# Fitting a minibinder to a winged helix protein

How does a small protein grip a surface that is greasy at one end and polar at the other? Covering nonpolar groups is generally favorable, but burying polar groups strips away their water, a cost that well-placed hydrogen bonds and salt bridges must repay. Our target, a winged helix DNA-binding protein from Clostridium botulinum, poses this problem to a 67-residue minibinder.

Target sequence: MESHIFLKDIAKGLNNISWDILSMLKANEKLSYGNIKDKLNISQNKVSKELARLEGALLIDSKRDEVDARVYVFTLTENGFKILDNK

Starting binder: GSPLFVDLEYDAESADERRVTVRAHPYRLSEGEELTEEQLERVVRAARRFVELDLGARPAAIDVRIE

This is the structural model for those sequences.
Amino acid sequence: MESHIFLKDIAKGLNNISWDILSMLKANEKLSYGNIKDKLNISQNKVSKELARLEGALLIDSKRDEVDARVYVFTLTENGFKILDNK
Amino acid sequence: GSPLFVDLEYDAESADERRVTVRAHPYRLSEGEELTEEQLERVVRAARRFVELDLGARPAAIDVRIE
């Protein structure tokens, strides 16, 4: 790893919504967009924005569901797990 | 790939059109560097997915403006 970017630097850019999403993905392995929205009592716009921030930060991955390709599902990356462990 | 944060916005209220413009504001965790091609591709993909998720539908065209 030749980058000087550390998980602690990424963590400084996270907010309460970020941590809630990361925690629920750790607890549930994989959640759909709808599942995440239902667990968060916030606007759809805020959920969508925060998911994009977390994916850009390489803390979560998104894929289309294996059964219903219209559905996006989200999982933690290795760094997603690590950043939670170092919270 | 190198991590970055991306703030995304679009004006859903003016979406009387089949075309949506989404503004992407990526910011780096390290100062002073231009985005790599890989980072730009990730920003564009994230912006398109953001529109699909937020609207709950896929517009005919999505223009991504990186600011």
């Amino acid at each position: 790893m030749e980058s000087h970017i550390f998980l602690k630097d990424i963590a400084k850019g996270l907010n309460n919504i970020s941590w809630d999403i990361l925690s629920m993905l750790k607890a549930n392995e994989k959640l759909s967009y709808g599942n995440i929205k239902d667990k968060l009592n916030i606007s759809q716009n805020k959920v969508s924005k925060e998911l994009a921030r977390l994916e850009g930060a390489l803390l979560i991955d998104s894929k289309r569901d294996e059964v219903d390709a219209r559905v996006y599902v989200f999982t933690l990356t290795e760094n997603g797990f690590k950043i939670l462990d170092n919270k | 790939g190198s991590p970055l944060f991306v703030d995304l916005e679009y004006d859903a209220e003016s979406a009387d059109e089949r075309r949506v413009t989404v503004r992407a504001h990526p910011y780096r965790l390290s100062e002073g560097e231009e985005l790599t091609e890989e980072q730009l591709e990730r920003v564009v993909r994230a912006a398109r997915r953001f529109v699909e998720l937020d609207l709950g539908a896929r517009p005919a065209a999505i223009d991504v403006r990186i600011e």

The structures and binding effects here are all computed predictions, so experiments might show something different.

At the outset, binder residues P3, F5 and L29 cover a nonpolar patch that includes target I5, I10, L14, A57 and L58. The binder's first helix presents R49, F50, E52, L53 and D54 to the more polar region. Each variant is made from, and compared with, the best design so far, which we call the incumbent.

## P3S, F5K and F50G

If you make P3S, F5K and F50G in this binder, predicted binding drops sharply. In the incumbent, P3 in the opening loop and F5 on the first strand both rest against target I10 and A57, while helix residue F50 covers target S48 and K49. The variant cannot be placed reliably on the target. Lost nonpolar surface is a plausible cause, and glycine may also loosen the helix.

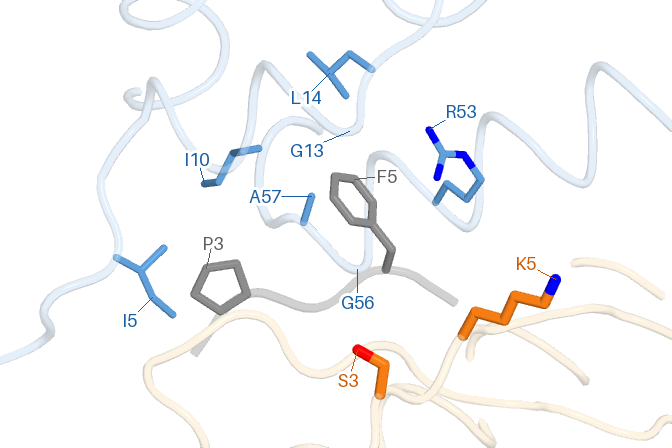
P3S and F5K laid onto the incumbent's pose near target I10, L14, R53 and A57, with old side chains gray, new ones orange and target residues blue. Dashes in these pictures mark polar contacts in a single prediction; the description keeps to bonds found in a majority of the models.

## F50E and D54T

The pair F50E and D54T is worth a look, because it greatly impairs modelled binding. Binder D54, late in the first helix, hydrogen bonds with target Q44 and N45, whereas threonine only grazes Q44. Glutamate at binder position 50 still meets target S48 but loses K49. A new salt bridge from binder R45 to target E55 apparently cannot compensate.

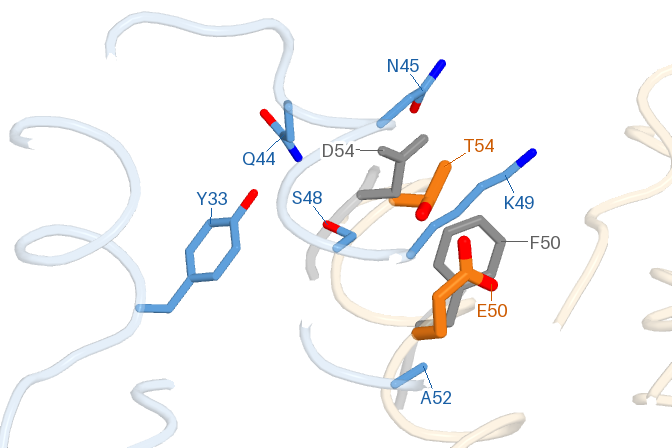
D54T and F50E beside target Q44, N45, S48 and K49.

## L29A, R42K and L53Q

In the L29A, R42K and L53Q variant, binding is predicted to be far weaker than in the incumbent. Binder L29 normally touches target I5 and I10, binder R42 hydrogen bonds to the backbone of target G56, and binder L53 lies against target Y33 and Y72. No dependable complex emerges. Polar glutamine may suit those rings poorly, though its effect cannot be separated from the others.

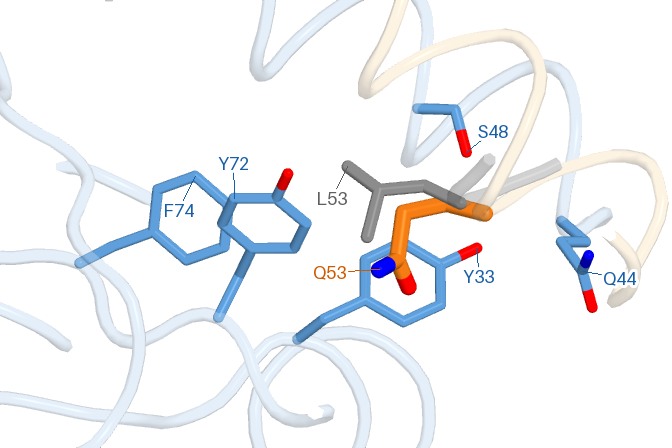
L53Q among target Y33, Q44, Y72 and F74.

## Y27R, R49E and L53V

Make Y27R, R49E and L53V, and computed binding falls steeply. The incumbent's Y27, on the second strand, hydrogen bonds to target R53, and its R49 forms a salt bridge with target E55. The new arrangement is uncertain, but in the old one both replacements would face like charges. Valine also has less reach toward the target's tyrosines.

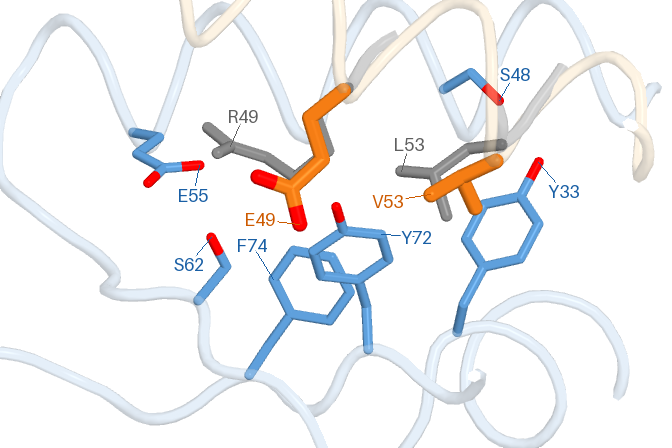
R49E and L53V superimposed on the incumbent's pose, with target Y33, E55, S62 and Y72.

## R42L, F50L and G56Y

The set R42L, F50L and G56Y deserves attention because it severely weakens predicted binding. Leucine cannot supply the side-chain hydrogen bond of binder R42, and it lacks the flat face that binder F50 offers target S48 and K49. The binder's own G56, a loop residue skimming target Q44, gains a bulky ring. Without a trustworthy pose, each remains a suspect.

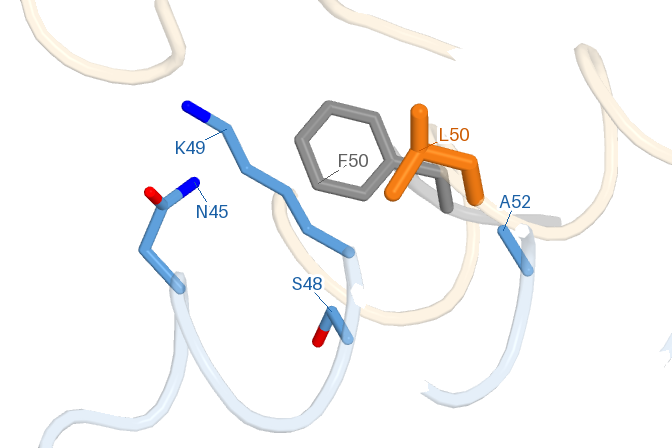
F50L near target N45, S48, K49 and A52.

## P3E and F5I

With P3E and F5I, the modelled association is much weaker than the incumbent's. Binder F5 ordinarily spans target I10, G13, L14, R53 and A57, with binder P3 alongside. The variant's contacts are unresolved, but branched isoleucine may fit that surface badly, and glutamate would bring charge to a greasy patch.

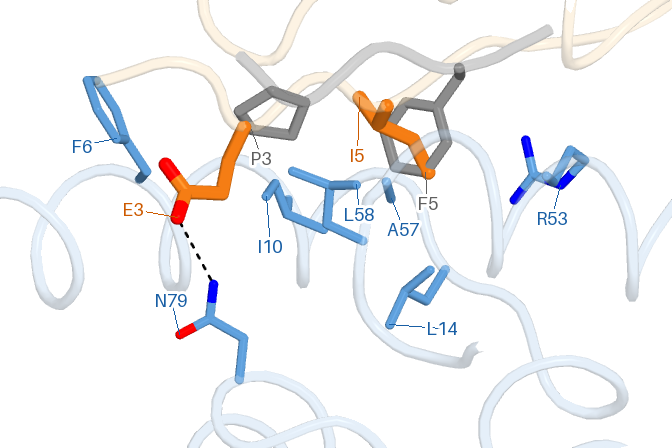
P3E and F5I with target I10, L14, R53, A57 and L58.

## L4S and E52K

If you introduce L4S and E52K, expected binding goes far down. The binder also sits differently: its residue 4 trades backbone hydrogen bonds with target G56 and A57 for bonds to the backbone of target D9 and I10. Binder E52 pairs with target R64 and hydrogen bonds to Y72, whereas lysine finds no lasting partner. Repulsion from that arginine may encourage the shift.

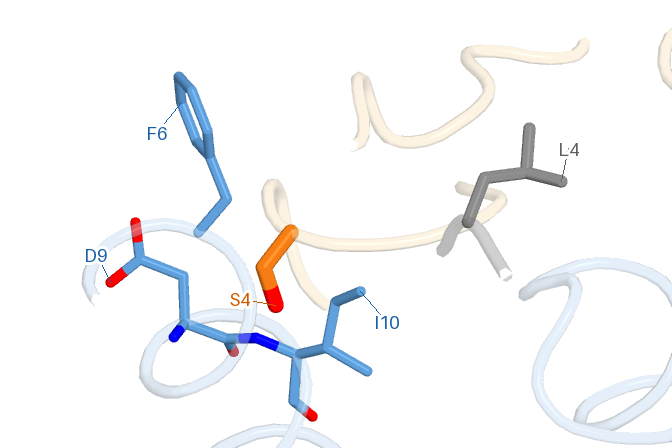
L4S near target F6, D9 and I10, with the old binder laid onto the new pose.

## F5K, R42N and L53N

Combining F5K, R42N and L53N is instructive, because it badly impairs predicted binding. The variant has no well-defined placement. Binder F5 and L53 supply nonpolar contact at opposite ends of the site, and both become polar, while asparagine at binder position 42 is probably too short to reach target G56.

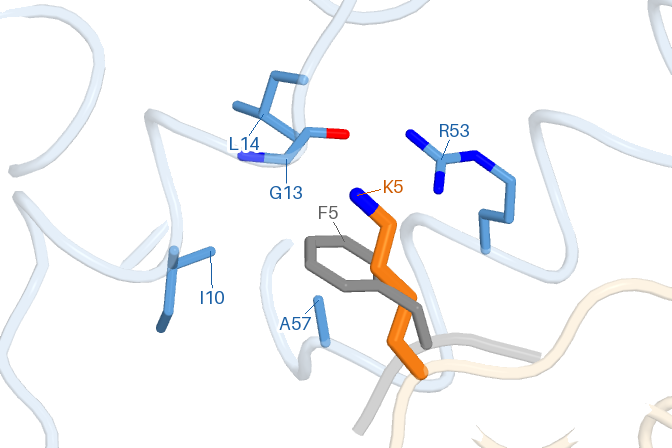
F5K overlaid on the incumbent's pose, facing target I10, G13, L14, R53 and A57.

## L29M, F50E and D54Y

In the L29M, F50E and D54Y variant, computed binding is far weaker. Methionine alters the binder loop beside target I5 and I10, glutamate removes the ring over target S48 and K49, and tyrosine may be too large for the aspartate's place by target N45. These are inferences from the incumbent, since the new complex is too uncertain to read.

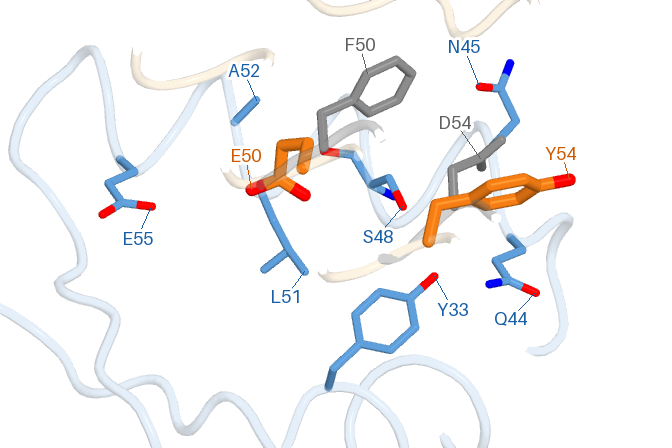
D54Y and F50E with target Q44, N45, S48 and A52.

## L8F and L29A

Make L8F and L29A, and predicted binding declines steeply. On the binder's first strand, phenylalanine touches target A52 just as leucine does. Alanine at binder position 29 lets go of target I5 and I10, and binder F5 loses target A57. Thinner coverage of the nonpolar patch could be responsible, as could crowding by the new ring.

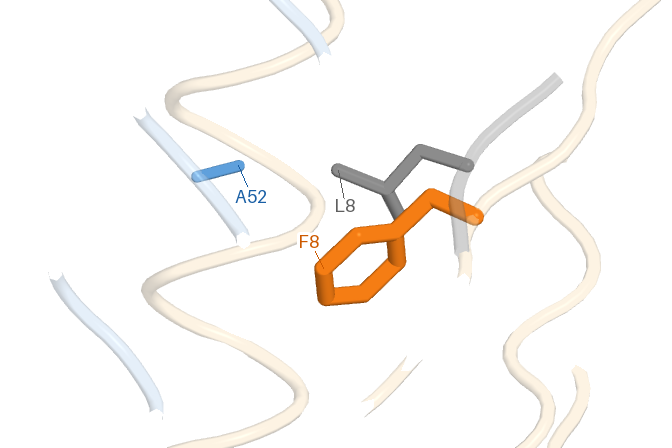
L8F beside target A52.

## S2L, L4R and Y27D

The set S2L, L4R and Y27D merits a look, because it greatly reduces modelled binding. Binder S2 only brushes target I5 and L58, but the backbone of binder L4 bonds with target G56 and A57, and binder Y27 reaches target R53. No reliable pose results. Arginine may disturb the opening loop, and aspartate, despite its suitable charge, may lack tyrosine's reach.

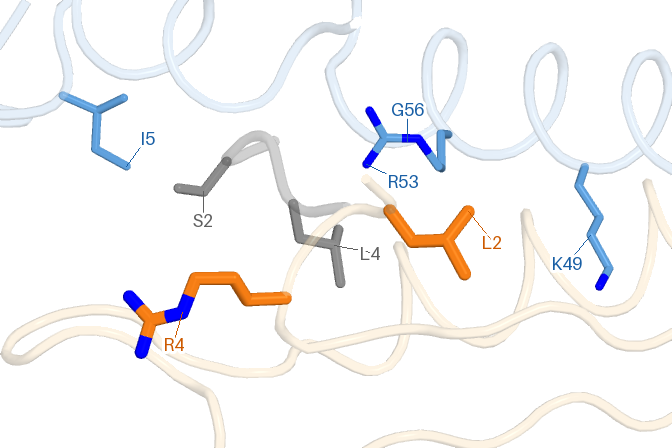
S2L and L4R placed on the incumbent's pose, with target I5, K49, R53 and G56.

## S2D, L4M and R42K

With S2D, L4M and R42K, binding is expected to be much weaker, so the starting design remains the incumbent. The binder's opening loop and R42 converge on target G56, and lysine may not reproduce arginine's hydrogen-bonding geometry there. The variant's placement is too doubtful to confirm this or to clear the loop substitutions.

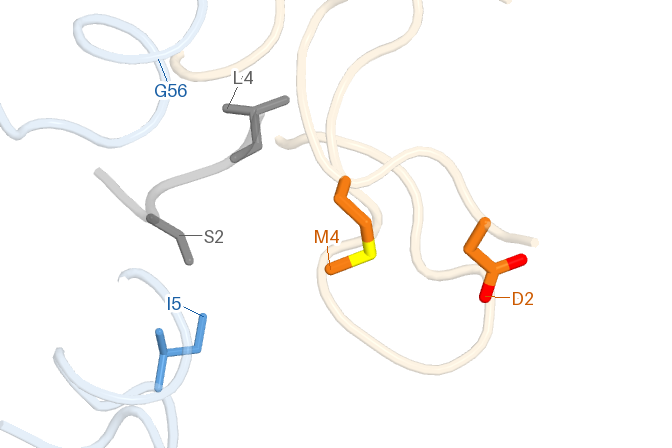
L4M and S2D laid over the incumbent's pose near target I5 and G56.

## G1Q and A46I

If you make G1Q and A46I, predicted binding goes up, and this variant becomes the incumbent. Alanine at binder position 46 has no persistent target contact, but isoleucine reaches from the helix to target A52 and E55. Binder R42 also settles against target G56, although binder P3 loses target I5 and binder D54 slips off target S48.

Binder residue 1 merely grazes target L58 in either form. Filling space with isoleucine is therefore the likelier explanation, though neither substitution is tested alone.

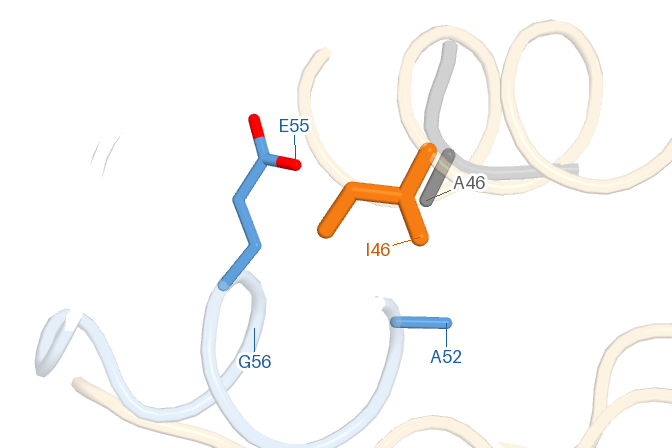
A46I with target A52, E55 and G56.

## E34R, V43I and A57I

The set E34R, V43I and A57I is worth examining, because it improves computed binding, and it is carried forward with G1Q and A46I. Binder positions 34 and 57 lie in loops and 43 in the first helix, and none steadily touches the target before or after. Elsewhere, binder D54 gains a hydrogen bond and packing with target S48. The isoleucines might adjust the binder's internal packing, but the contacts do not establish a cause.

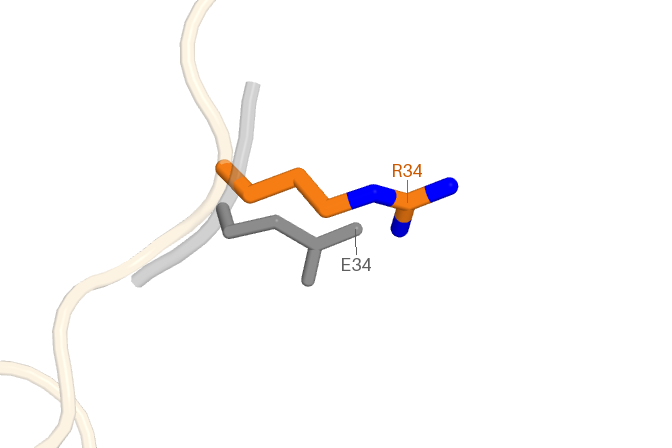
E34R, with no target residue close enough to be drawn.

## E9D, S14E and L55A

In the E9D, S14E and L55A variant, predicted binding is weaker than in the incumbent. The incumbent's E9, on the first strand, forms a salt bridge with target K49 that aspartate does not keep, presumably because it is a carbon shorter. Binder position 55 loses its light touch on target Q44, while loop position 14 stays out of contact. The bridge from binder E52 to target R64 also disappears, and new contacts, including one from binder D7 to target R53, seem insufficient to compensate.

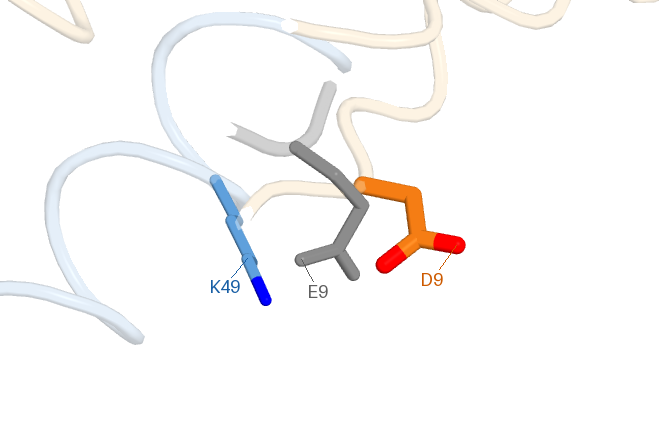
E9D beside target K49.

## D16T and S30P

Make D16T and S30P, and modelled binding stays about where it is, so neither is kept. Both sit in binder loops without lasting target contact, which may explain the tolerance. Binder Y27 recovers the hydrogen bond to target R53 seen in the starting design, while binder L29 loses target I10.

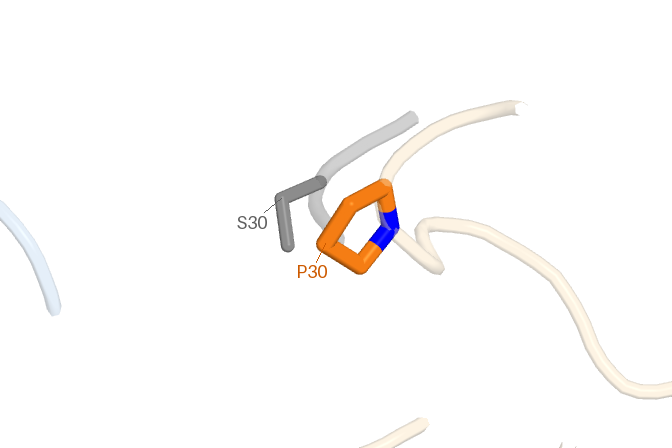
S30P, with no target residue near enough to show.

## F50D and L55T

The pair F50D and L55T repays a look, because it strongly impairs predicted binding. Aspartate hydrogen bonds to target S48 but gives up the ring's packing against S48 and K49, and threonine loses touch with target Q44. Nearby, binder L53 loses its backbone bond to target Y33, and binder D54 loses part of its hold on target N45. A new hydrogen bond appears to be poor payment for unsettling this end of the helix.

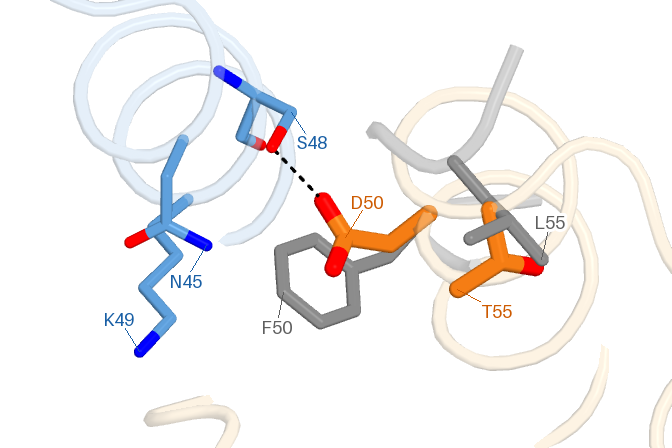
F50D and L55T near target N45, S48 and K49.

## What this target wants from a binder

The best design carries G1Q, E34R, V43I, A46I and A57I, and is predicted to bind far better than the starting binder.

Final sequence: QSPLFVDLEYDAESADERRVTVRAHPYRLSEGERLTEEQLERIVRIARRFVELDLGIRPAAIDVRIE

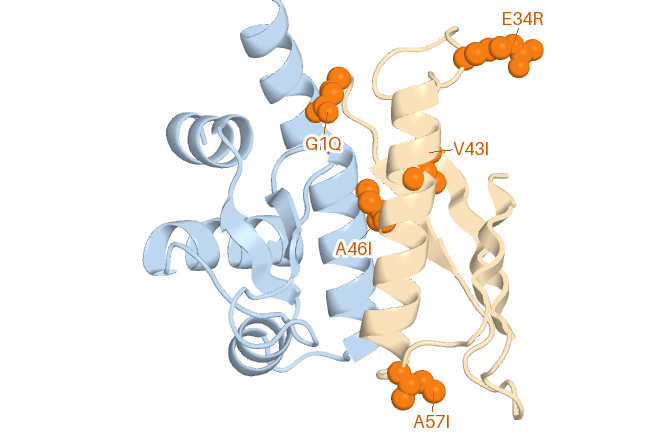
The whole final complex, with the target pale blue, the binder pale orange and side chains that differ from the start as orange spheres.

At the nonpolar end, the predictions favor binder P3, aromatic F5 and L29 around target I10, with the backbone of binder L4 and the side chain of binder R42 bonding to target G56. In the middle, they favor aliphatic side chains at binder positions 8 and 46 against target A52, and a ring at binder position 50 over target S48 and K49.

At the polar end, they favor long, complementary charges: binder E9 opposite target K49, binder R49 opposite target E55, and binder E52 opposite target R64. Binder L53 supplies nonpolar contact to target Y33 and Y72, while compact binder D54 hydrogen bonds with target Q44, N45 and S48.

Because the substitutions come in groups, these preferences are inferences. Taken together, the predictions argue against reversing or shortening paired charges, putting polar groups on the nonpolar contacts, or assuming that a similar residue can replace binder F5, R42 or F50. They favor preserving those contacts and adding nonpolar bulk where the helix leaves room.